Student: The target is 3-hydroxyacyl-ACP dehydratase from Bacteroidota.

Target sequence: MTLINDLFEIMENSGNESSLTATIKLHPGHIIYKGHFPGHPVTPGVIQVQIVQELLENQLKRKLNLIEMPDCKFLKVLNPAEVKQLTVSIEYAGKDDLLNVKAIGKNDSGIFFKLSAVYHK

Starting nanobody: EVQLVESGGGVVQPGGSLRLSCAASGSISDVLFTAWYRQAPGKQRELVALINFQGRTYSADSVKGRFTISRVNAKDTVYLQMNSLRPEDTALYYCYMVVAGGGGVERYWGQGTLVTVSS

This is the structural model for those sequences.
Amino acid sequence: MTLINDLFEIMENSGNESSLTATIKLHPGHIIYKGHFPGHPVTPGVIQVQIVQELLENQLKRKLNLIEMPDCKFLKVLNPAEVKQLTVSIEYAGKDDLLNVKAIGKNDSGIFFKLSAVYHK
Amino acid sequence: EVQLVESGGGVVQPGGSLRLSCAASGSISDVLFTAWYRQAPGKQRELVALINFQGRTYSADSVKGRFTISRVNAKDTVYLQMNSLRPEDTALYYCYMVVAGGGGVERYWGQGTLVTVSS
Repeated sequence: MTLINDLFEIMENSGNESSLTATIKLHPGHIIYKGHFPGHPVTPGVIQVQIVQELLENQLKRKLNLIEMPDCKFLKVLNPAEVKQLTVSIEYAGKDDLLNVKAIGKNDSGIFFKLSAVYHK
Repeated sequence: EVQLVESGGGVVQPGGSLRLSCAASGSISDVLFTAWYRQAPGKQRELVALINFQGRTYSADSVKGRFTISRVNAKDTVYLQMNSLRPEDTALYYCYMVVAGGGGVERYWGQGTLVTVSS
């Protein structure tokens, strides 16, 4: 299930060979929020991870396979009704078939998630 | 307390097939991925195949085309279908699961199931 232009839209982005920063807008009316939770929408951790992966795939123009997550912290509840825009900053470095990634999702109120991931190209 | 229960290991002749299964005990949500690793005697544990929460799969080059990982969404059981088995596939096979929860991620390993391919 692809989330770009469904759960979220990219408002701005910029990047280079080793980094990507994107400002995104979440859609609070998306079907996933019906199950998480009535009256108190919460973005599941797996969805936050998928957002990072899709932004990176969009930048790199290729599919990636998540094969490890050495570190991940969900520091604040990502409520799409309260968070108008989220800035996702991704740093990545690759060798051969592997890509090592660190990502942070934040806005003016603070950091919602921080993670380290390893993808296979 | 989540426990991974593996089954399906055994002894098989070269060219044979086996199907491994991995099921989680207890309530699990937000699984990022489930993977099969294997470790042969004297070797490092290596990733064999992986399926993520989107249903995307990865297989190591050494098993590509012979092993297929799959998941039954209603049961959340993950299977590894192993075809055209070779003596070098002999190993202890482990299920590995990473879940998003509790403010971060949690990692679970199974006890392993032995696959022996006799030449």

All structures and outcomes here are model predictions, untested by experiment.

The first step combines V31N, F33M and Y58V. Binder Val31 grazes target Val46, binder Phe33 rests on target Leu66, Ile67 and Glu68, and binder Tyr58 lies against target Asn65 and His120. What happens?

Tutor: It underperforms in silico, so the starting design stays. Met33 keeps the old contacts and Val58 adds target Ile67, but Asn31 has no steady partner, and binder Leu47 and Tyr96 lose packing. Removing the aromatic rings may loosen the fit, though no swap is isolated.

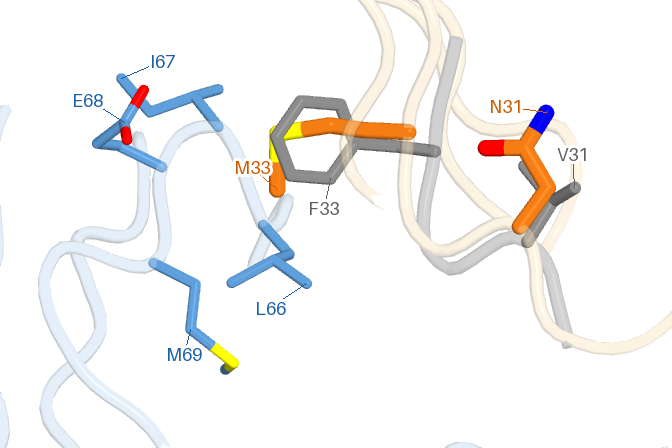
F33M and V31N near target Leu66, Ile67 and Glu68, with old side chains gray, new ones orange and target residues blue. Throughout, dashed lines are the polar contacts of just the one model drawn; the text counts only contacts that most of the models share.

Student: What about L50K, F53V and Y96S? Binder Leu50 touches target Leu66 and Ile67, binder Phe53 covers target Val46 and Gln50, and binder Tyr96 hydrogen-bonds to target Glu68.

Tutor: This is predicted to bind far more weakly than the start. Lys50 gains a salt bridge to target Glu68, but Val53 and Ser96 lose steady contact. The new charge pair probably cannot compensate for the missing rings.

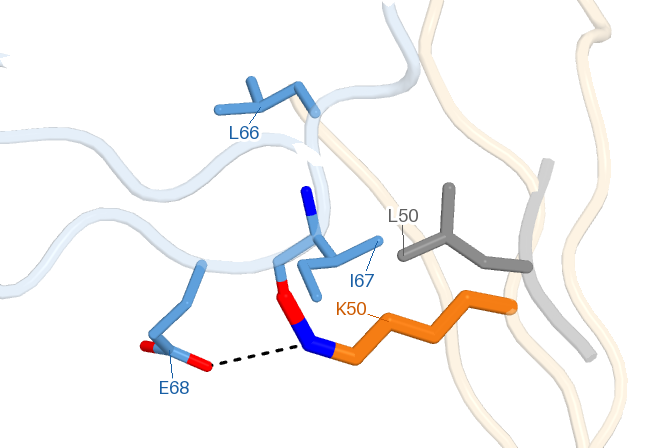
L50K beside target Leu66, Ile67 and Glu68.

Student: And R107K? Binder Arg107 forms a salt bridge with target Glu68 and hydrogen-bonds to the target backbone at Met69 and Pro70.

Tutor: It outperforms the start in silico and becomes the best design so far. Lys107 keeps the bridge and the Met69 bond. Binder Gln54 gains hydrogen bonds to target Met1 and Gln50, as does binder Tyr58 to target His120. Lysine's smaller tip may let the nanobody settle better.

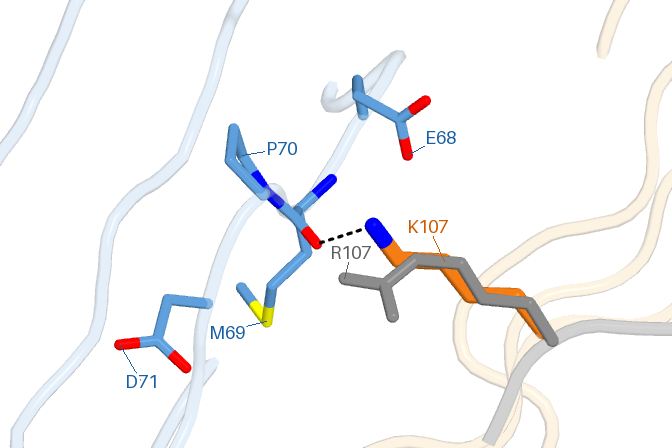
R107K beside target Glu68, Met69 and Pro70.

Student: Next come Q54R, V98I and G103S. Binder Gln54 has those new bonds, binder Val98 brushes target Glu68, and binder Gly103 bonds backbone to backbone with target Phe74.

Tutor: Predicted binding is about the same, so none is kept. Arg54 still meets target Met1 and Gln50, and Ile98 remains peripheral. Ser103 preserves the backbone bond, which needs no particular side chain.

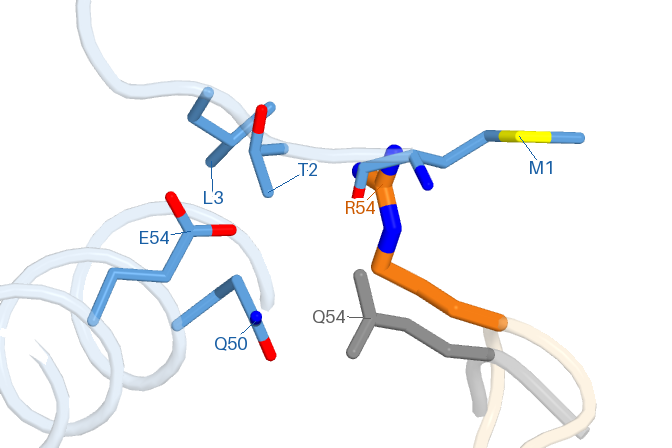
Q54R near target Met1, Gln50 and Glu54.

Student: What does Q54R do alone, replacing the same glutamine bonded to target Met1 and Gln50?

Tutor: It ties in silico, and glutamine stays. Arg54 forms a salt bridge with target Glu54, but the glutamine's hydrogen bonds go, along with the one from binder Tyr58 to target His120. Gains and losses plausibly cancel.

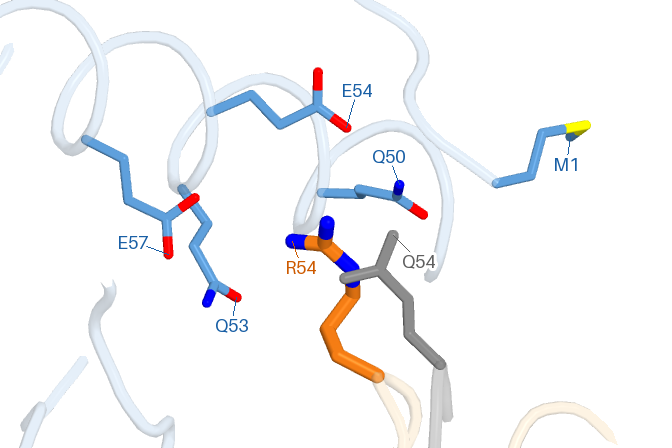
Q54R near target Gln50, Glu54 and Glu57.

Student: This step joins F33L, L50A and N52Q. Binder Phe33 spans target Leu66 to Glu68, binder Leu50 touches target Ile67, and binder Asn52 has no steady partner.

Tutor: The result is predicted to bind more tightly, and all three join R107K in the best design so far. Leu33 touches only target Ile67 and Ala50 hardly reaches the surface, while Gln52 hydrogen-bonds to target Gln53 and the Leu66 backbone. Smaller neighbours may make room for the longer glutamine, but the credit belongs to the combination.

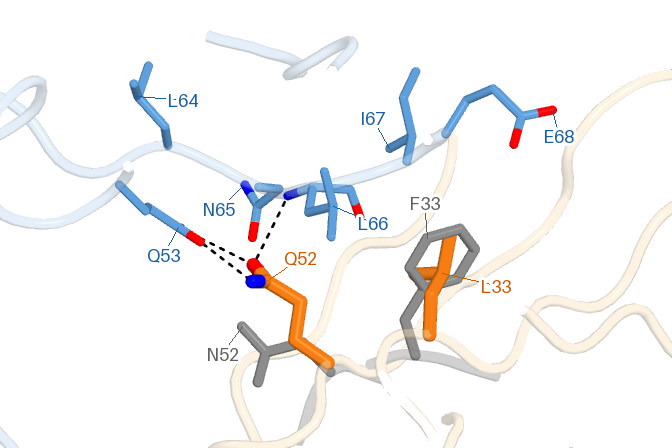
F33L and N52Q beside target Gln53, Leu66 and Ile67.

Student: How does Y96R fare? Binder Tyr96 leans on target Glu68 and hydrogen-bonds to it.

Tutor: The prediction hardly moves, so tyrosine remains. Arg96 makes a salt bridge with the same glutamate, apparently an even exchange.

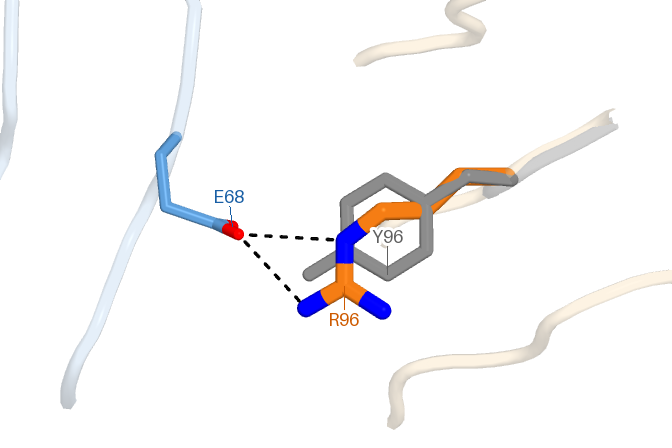
Y96R beside target Glu68.

Student: And L33D, where binder Leu33 sits against target Ile67?

Tutor: It underperforms by a wide margin in silico and is dropped. The nanobody can no longer be placed reliably, so there are no new contacts to read. Burying a charge against isoleucine, near the target's acidic Glu68, is probably costly.

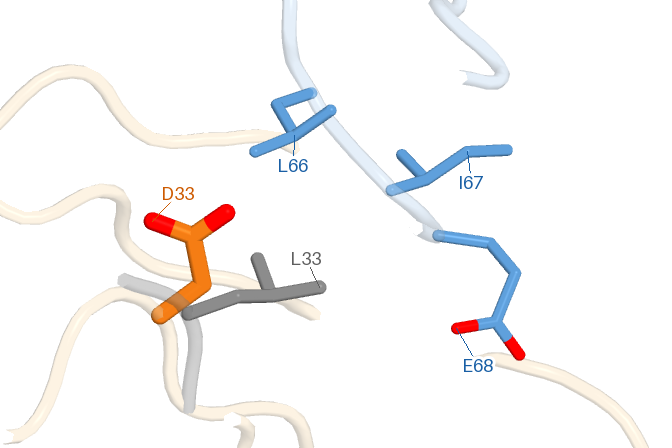
L33D laid onto the earlier design's pose, near target Leu66, Ile67 and Glu68.

Student: What about R56F? Binder Arg56 pairs with target Glu57, bonds to the target's Leu64 backbone and lies against its similarly charged Lys63.

Tutor: Predicted binding holds level, and arginine stays. Phe56 only skims target Asn65, while binder Gln54 gains a hydrogen bond to target Gln53. Relief from charge repulsion may offset the lost salt bridge.

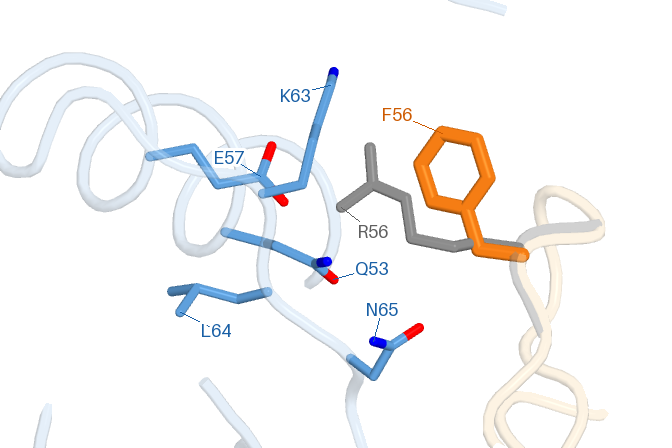
R56F near target Glu57, Lys63 and Asn65.

Student: Next is K107V. In the best design so far, binder Lys107 hydrogen-bonds to the target backbone at Met69 and Pro70.

Tutor: That is predicted to bind more weakly, so lysine stays. Val107 just grazes target Met69, and binder Tyr96 shifts its hydrogen bond from target Glu68 to the Met69 backbone. Valine's side chain cannot donate hydrogen bonds, which likely explains the loss.

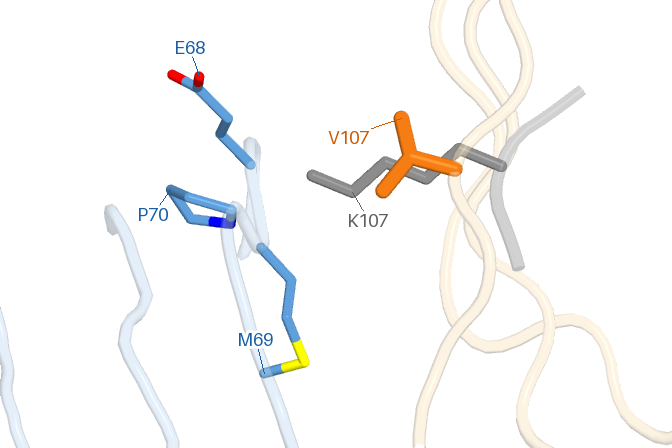
K107V beside target Glu68, Met69 and Pro70.

Student: How about L33I, again replacing the leucine on target Ile67?

Tutor: It comes out even in silico and is not kept. Ile33 also reaches target Leu66 and Glu68, without benefit. Given the aspartate result, nonpolar character seems to matter more than exact shape.

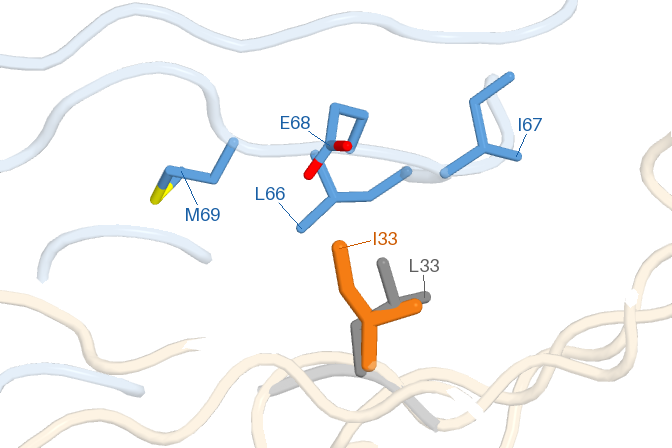
L33I beside target Leu66, Ile67 and Glu68.

Student: And V105A? Binder Val105 rests on target Cys72.

Tutor: Little changes in predicted binding, and valine remains. Ala105 forms a backbone hydrogen bond with that cysteine, perhaps making up for the lost packing.

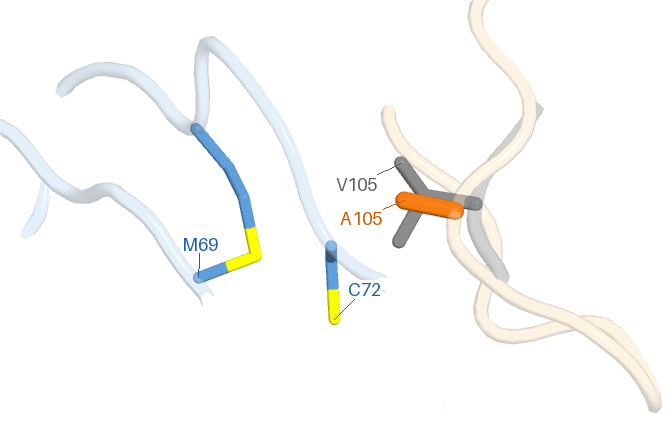
V105A near target Met69 and Cys72.

Student: This step has Q54Y, G104I and V105F. Binder Gln54 touches target Gln50, binder Gly104 skims target Cys72 to Phe74, and binder Val105 meets target Cys72.

Tutor: It matches the best design so far in silico, without replacing it. Tyr54 adds target Met1 and Ile47, Ile104 stays marginal, and Phe105 spreads onto target Val46, Val49, Met69 and Phe74. The contacts do not explain why this extra packing brings nothing.

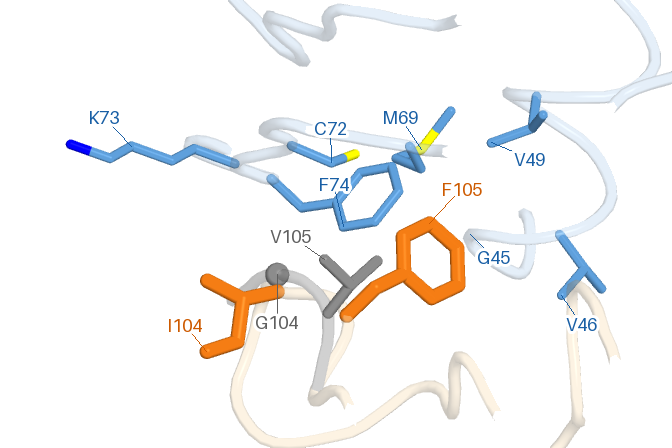
V105F and G104I near target Val46, Val49, Met69, Cys72 and Phe74.

Student: What of Q54R, G103S and V105I? The old residues meet target Gln50, the Phe74 backbone and Cys72, respectively.

Tutor: Computed binding is again similar, and nothing carries forward. Arg54 forms salt bridges with target Glu54 and Glu57, Ser103 keeps the backbone bond, and Ile105 adds target Met69 and Asp71. The charge pairs may only repay the cost of shedding water.

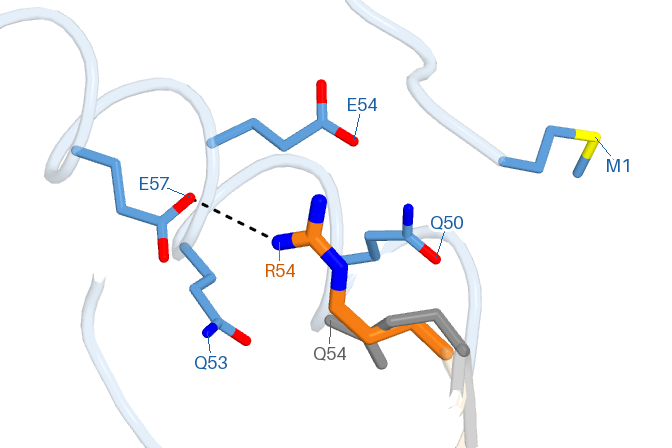
Q54R near target Gln50, Glu54 and Glu57.

Student: And L32I? Binder Leu32 nestles against target Val46 and Val49.

Tutor: The two are comparable in silico, so leucine stays. Ile32 keeps only the Val49 contact, which seems to be enough nonpolar cover.

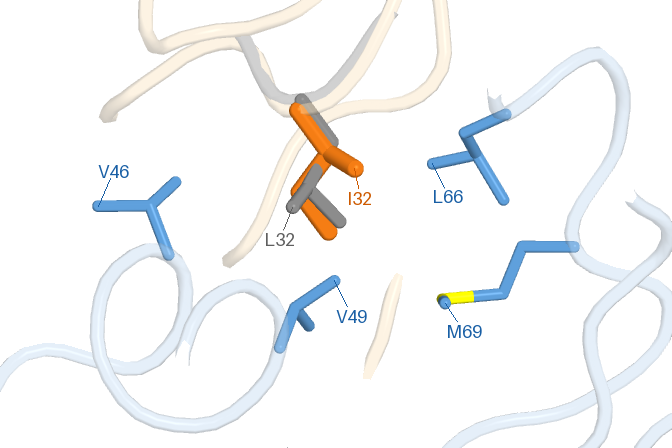
L32I beside target Val46 and Val49.

Student: Next are F53I, R56V and Y58R. Binder Phe53 touches target Val46, binder Arg56 engages target Glu57, Lys63 and Leu64, and binder Tyr58 covers target Asn65, Ile67 and His120.

Tutor: This variant is predicted to bind much more weakly and is discarded. Ile53 still meets target Val46, Val56 loses the arginine's partners, and Arg58 bonds to target His120 but leaves Ile67. Since R56F is tolerated, the lost rings at 53 and 58 are plausible causes, though neither is isolated.

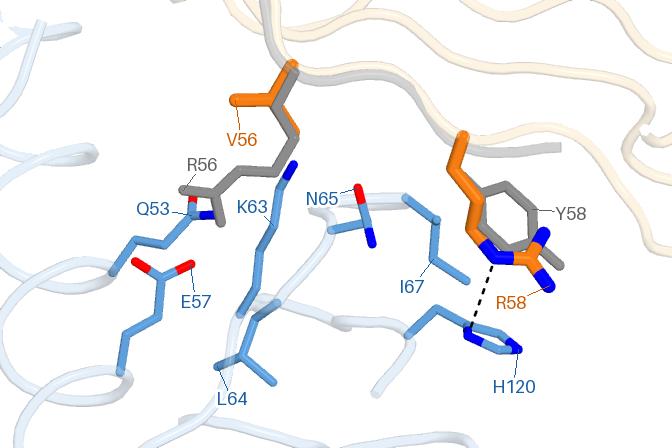
Y58R and R56V near target Glu57, Asn65, Ile67 and His120.

Student: What does R56L do, replacing that arginine by target Glu57, Lys63 and Leu64?

Tutor: It makes no clear difference in silico and is not adopted. Leu56 only brushes target Gln53, Leu64 and Asn65, further suggesting that this salt bridge is dispensable.

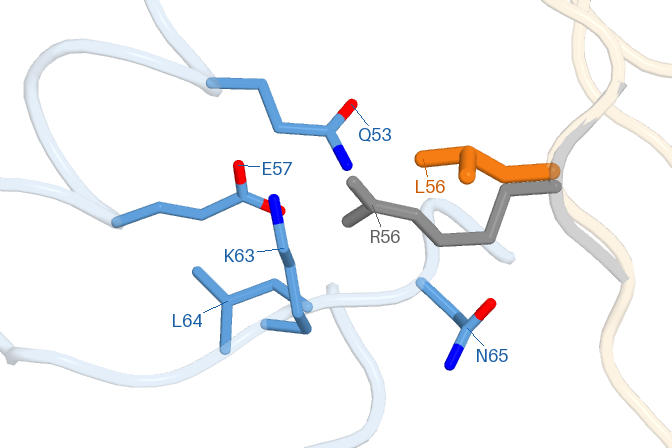
R56L near target Glu57, Lys63 and Leu64.

Student: And G104S, V105I and K107L? Binder Gly104 skims target Cys72 to Phe74, binder Val105 touches target Cys72, and binder Lys107 bonds to the target backbone at Met69 and Pro70.

Tutor: The set underperforms in silico and is left out. Ser104 stays marginal and Ile105 gains contacts, but Leu107 loses the backbone bonds, and binder Tyr96 loses its bond to target Glu68. The resemblance to K107V points to the missing lysine.

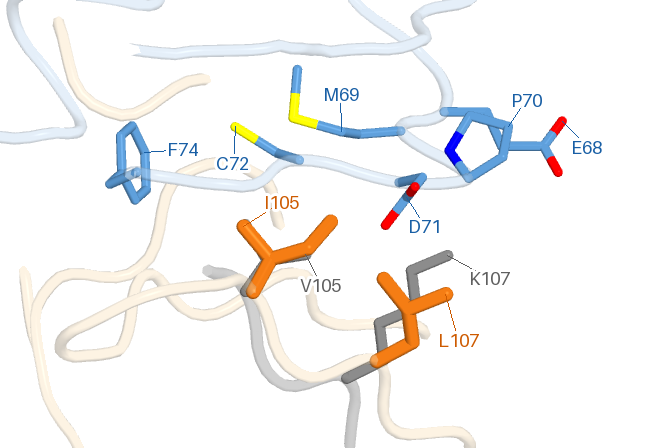
V105I and K107L near target Glu68, Met69, Pro70 and Cys72.

Student: Which design is best overall?

Tutor: The one carrying F33L, L50A, N52Q and R107K. It is predicted to bind far more tightly than the start, with a confidently modelled interface.

Its sequence: EVQLVESGGGVVQPGGSLRLSCAASGSISDVLLTAWYRQAPGKQRELVAAIQFQGRTYSADSVKGRFTISRVNAKDTVYLQMNSLRPEDTALYYCYMVVAGGGGVEKYWGQGTLVTVSS

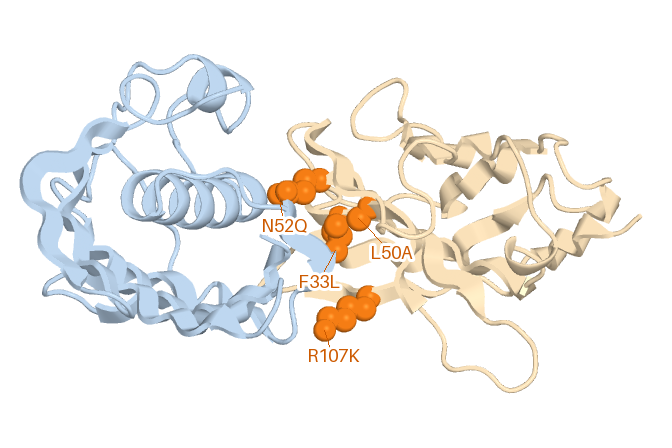
The whole final complex, with the target pale blue, the binder pale orange and the changed side chains as orange spheres.

Student: So what does this target want from a binder?

Tutor: The predictions favor nonpolar cover combined with hydrogen bonds to the target's backbone. Binder Leu32 and Phe53 cover the patch around target Val46, while binder Leu33, Leu47 and Tyr58 surround target Ile67. Leucine or isoleucine suits binder positions 32 and 33.

On the polar side, they favor binder Lys107 reaching the backbone of target Met69 and Pro70, and binder Gln52, together with smaller residues at 33 and 50, reaching target Gln53 and Leu66. Tyrosine or arginine at binder position 96 serves target Glu68, and glycine or serine at 103 keeps the backbone bond to target Phe74.

Binder positions 54, 56 and 105 tolerate variety, and extra contacts at 54 and 105 bring no predicted gain. The predictions argue against aspartate at 33, a nonpolar residue at 107 and, less certainly because those swaps come in groups, removing the rings at 53 and 58.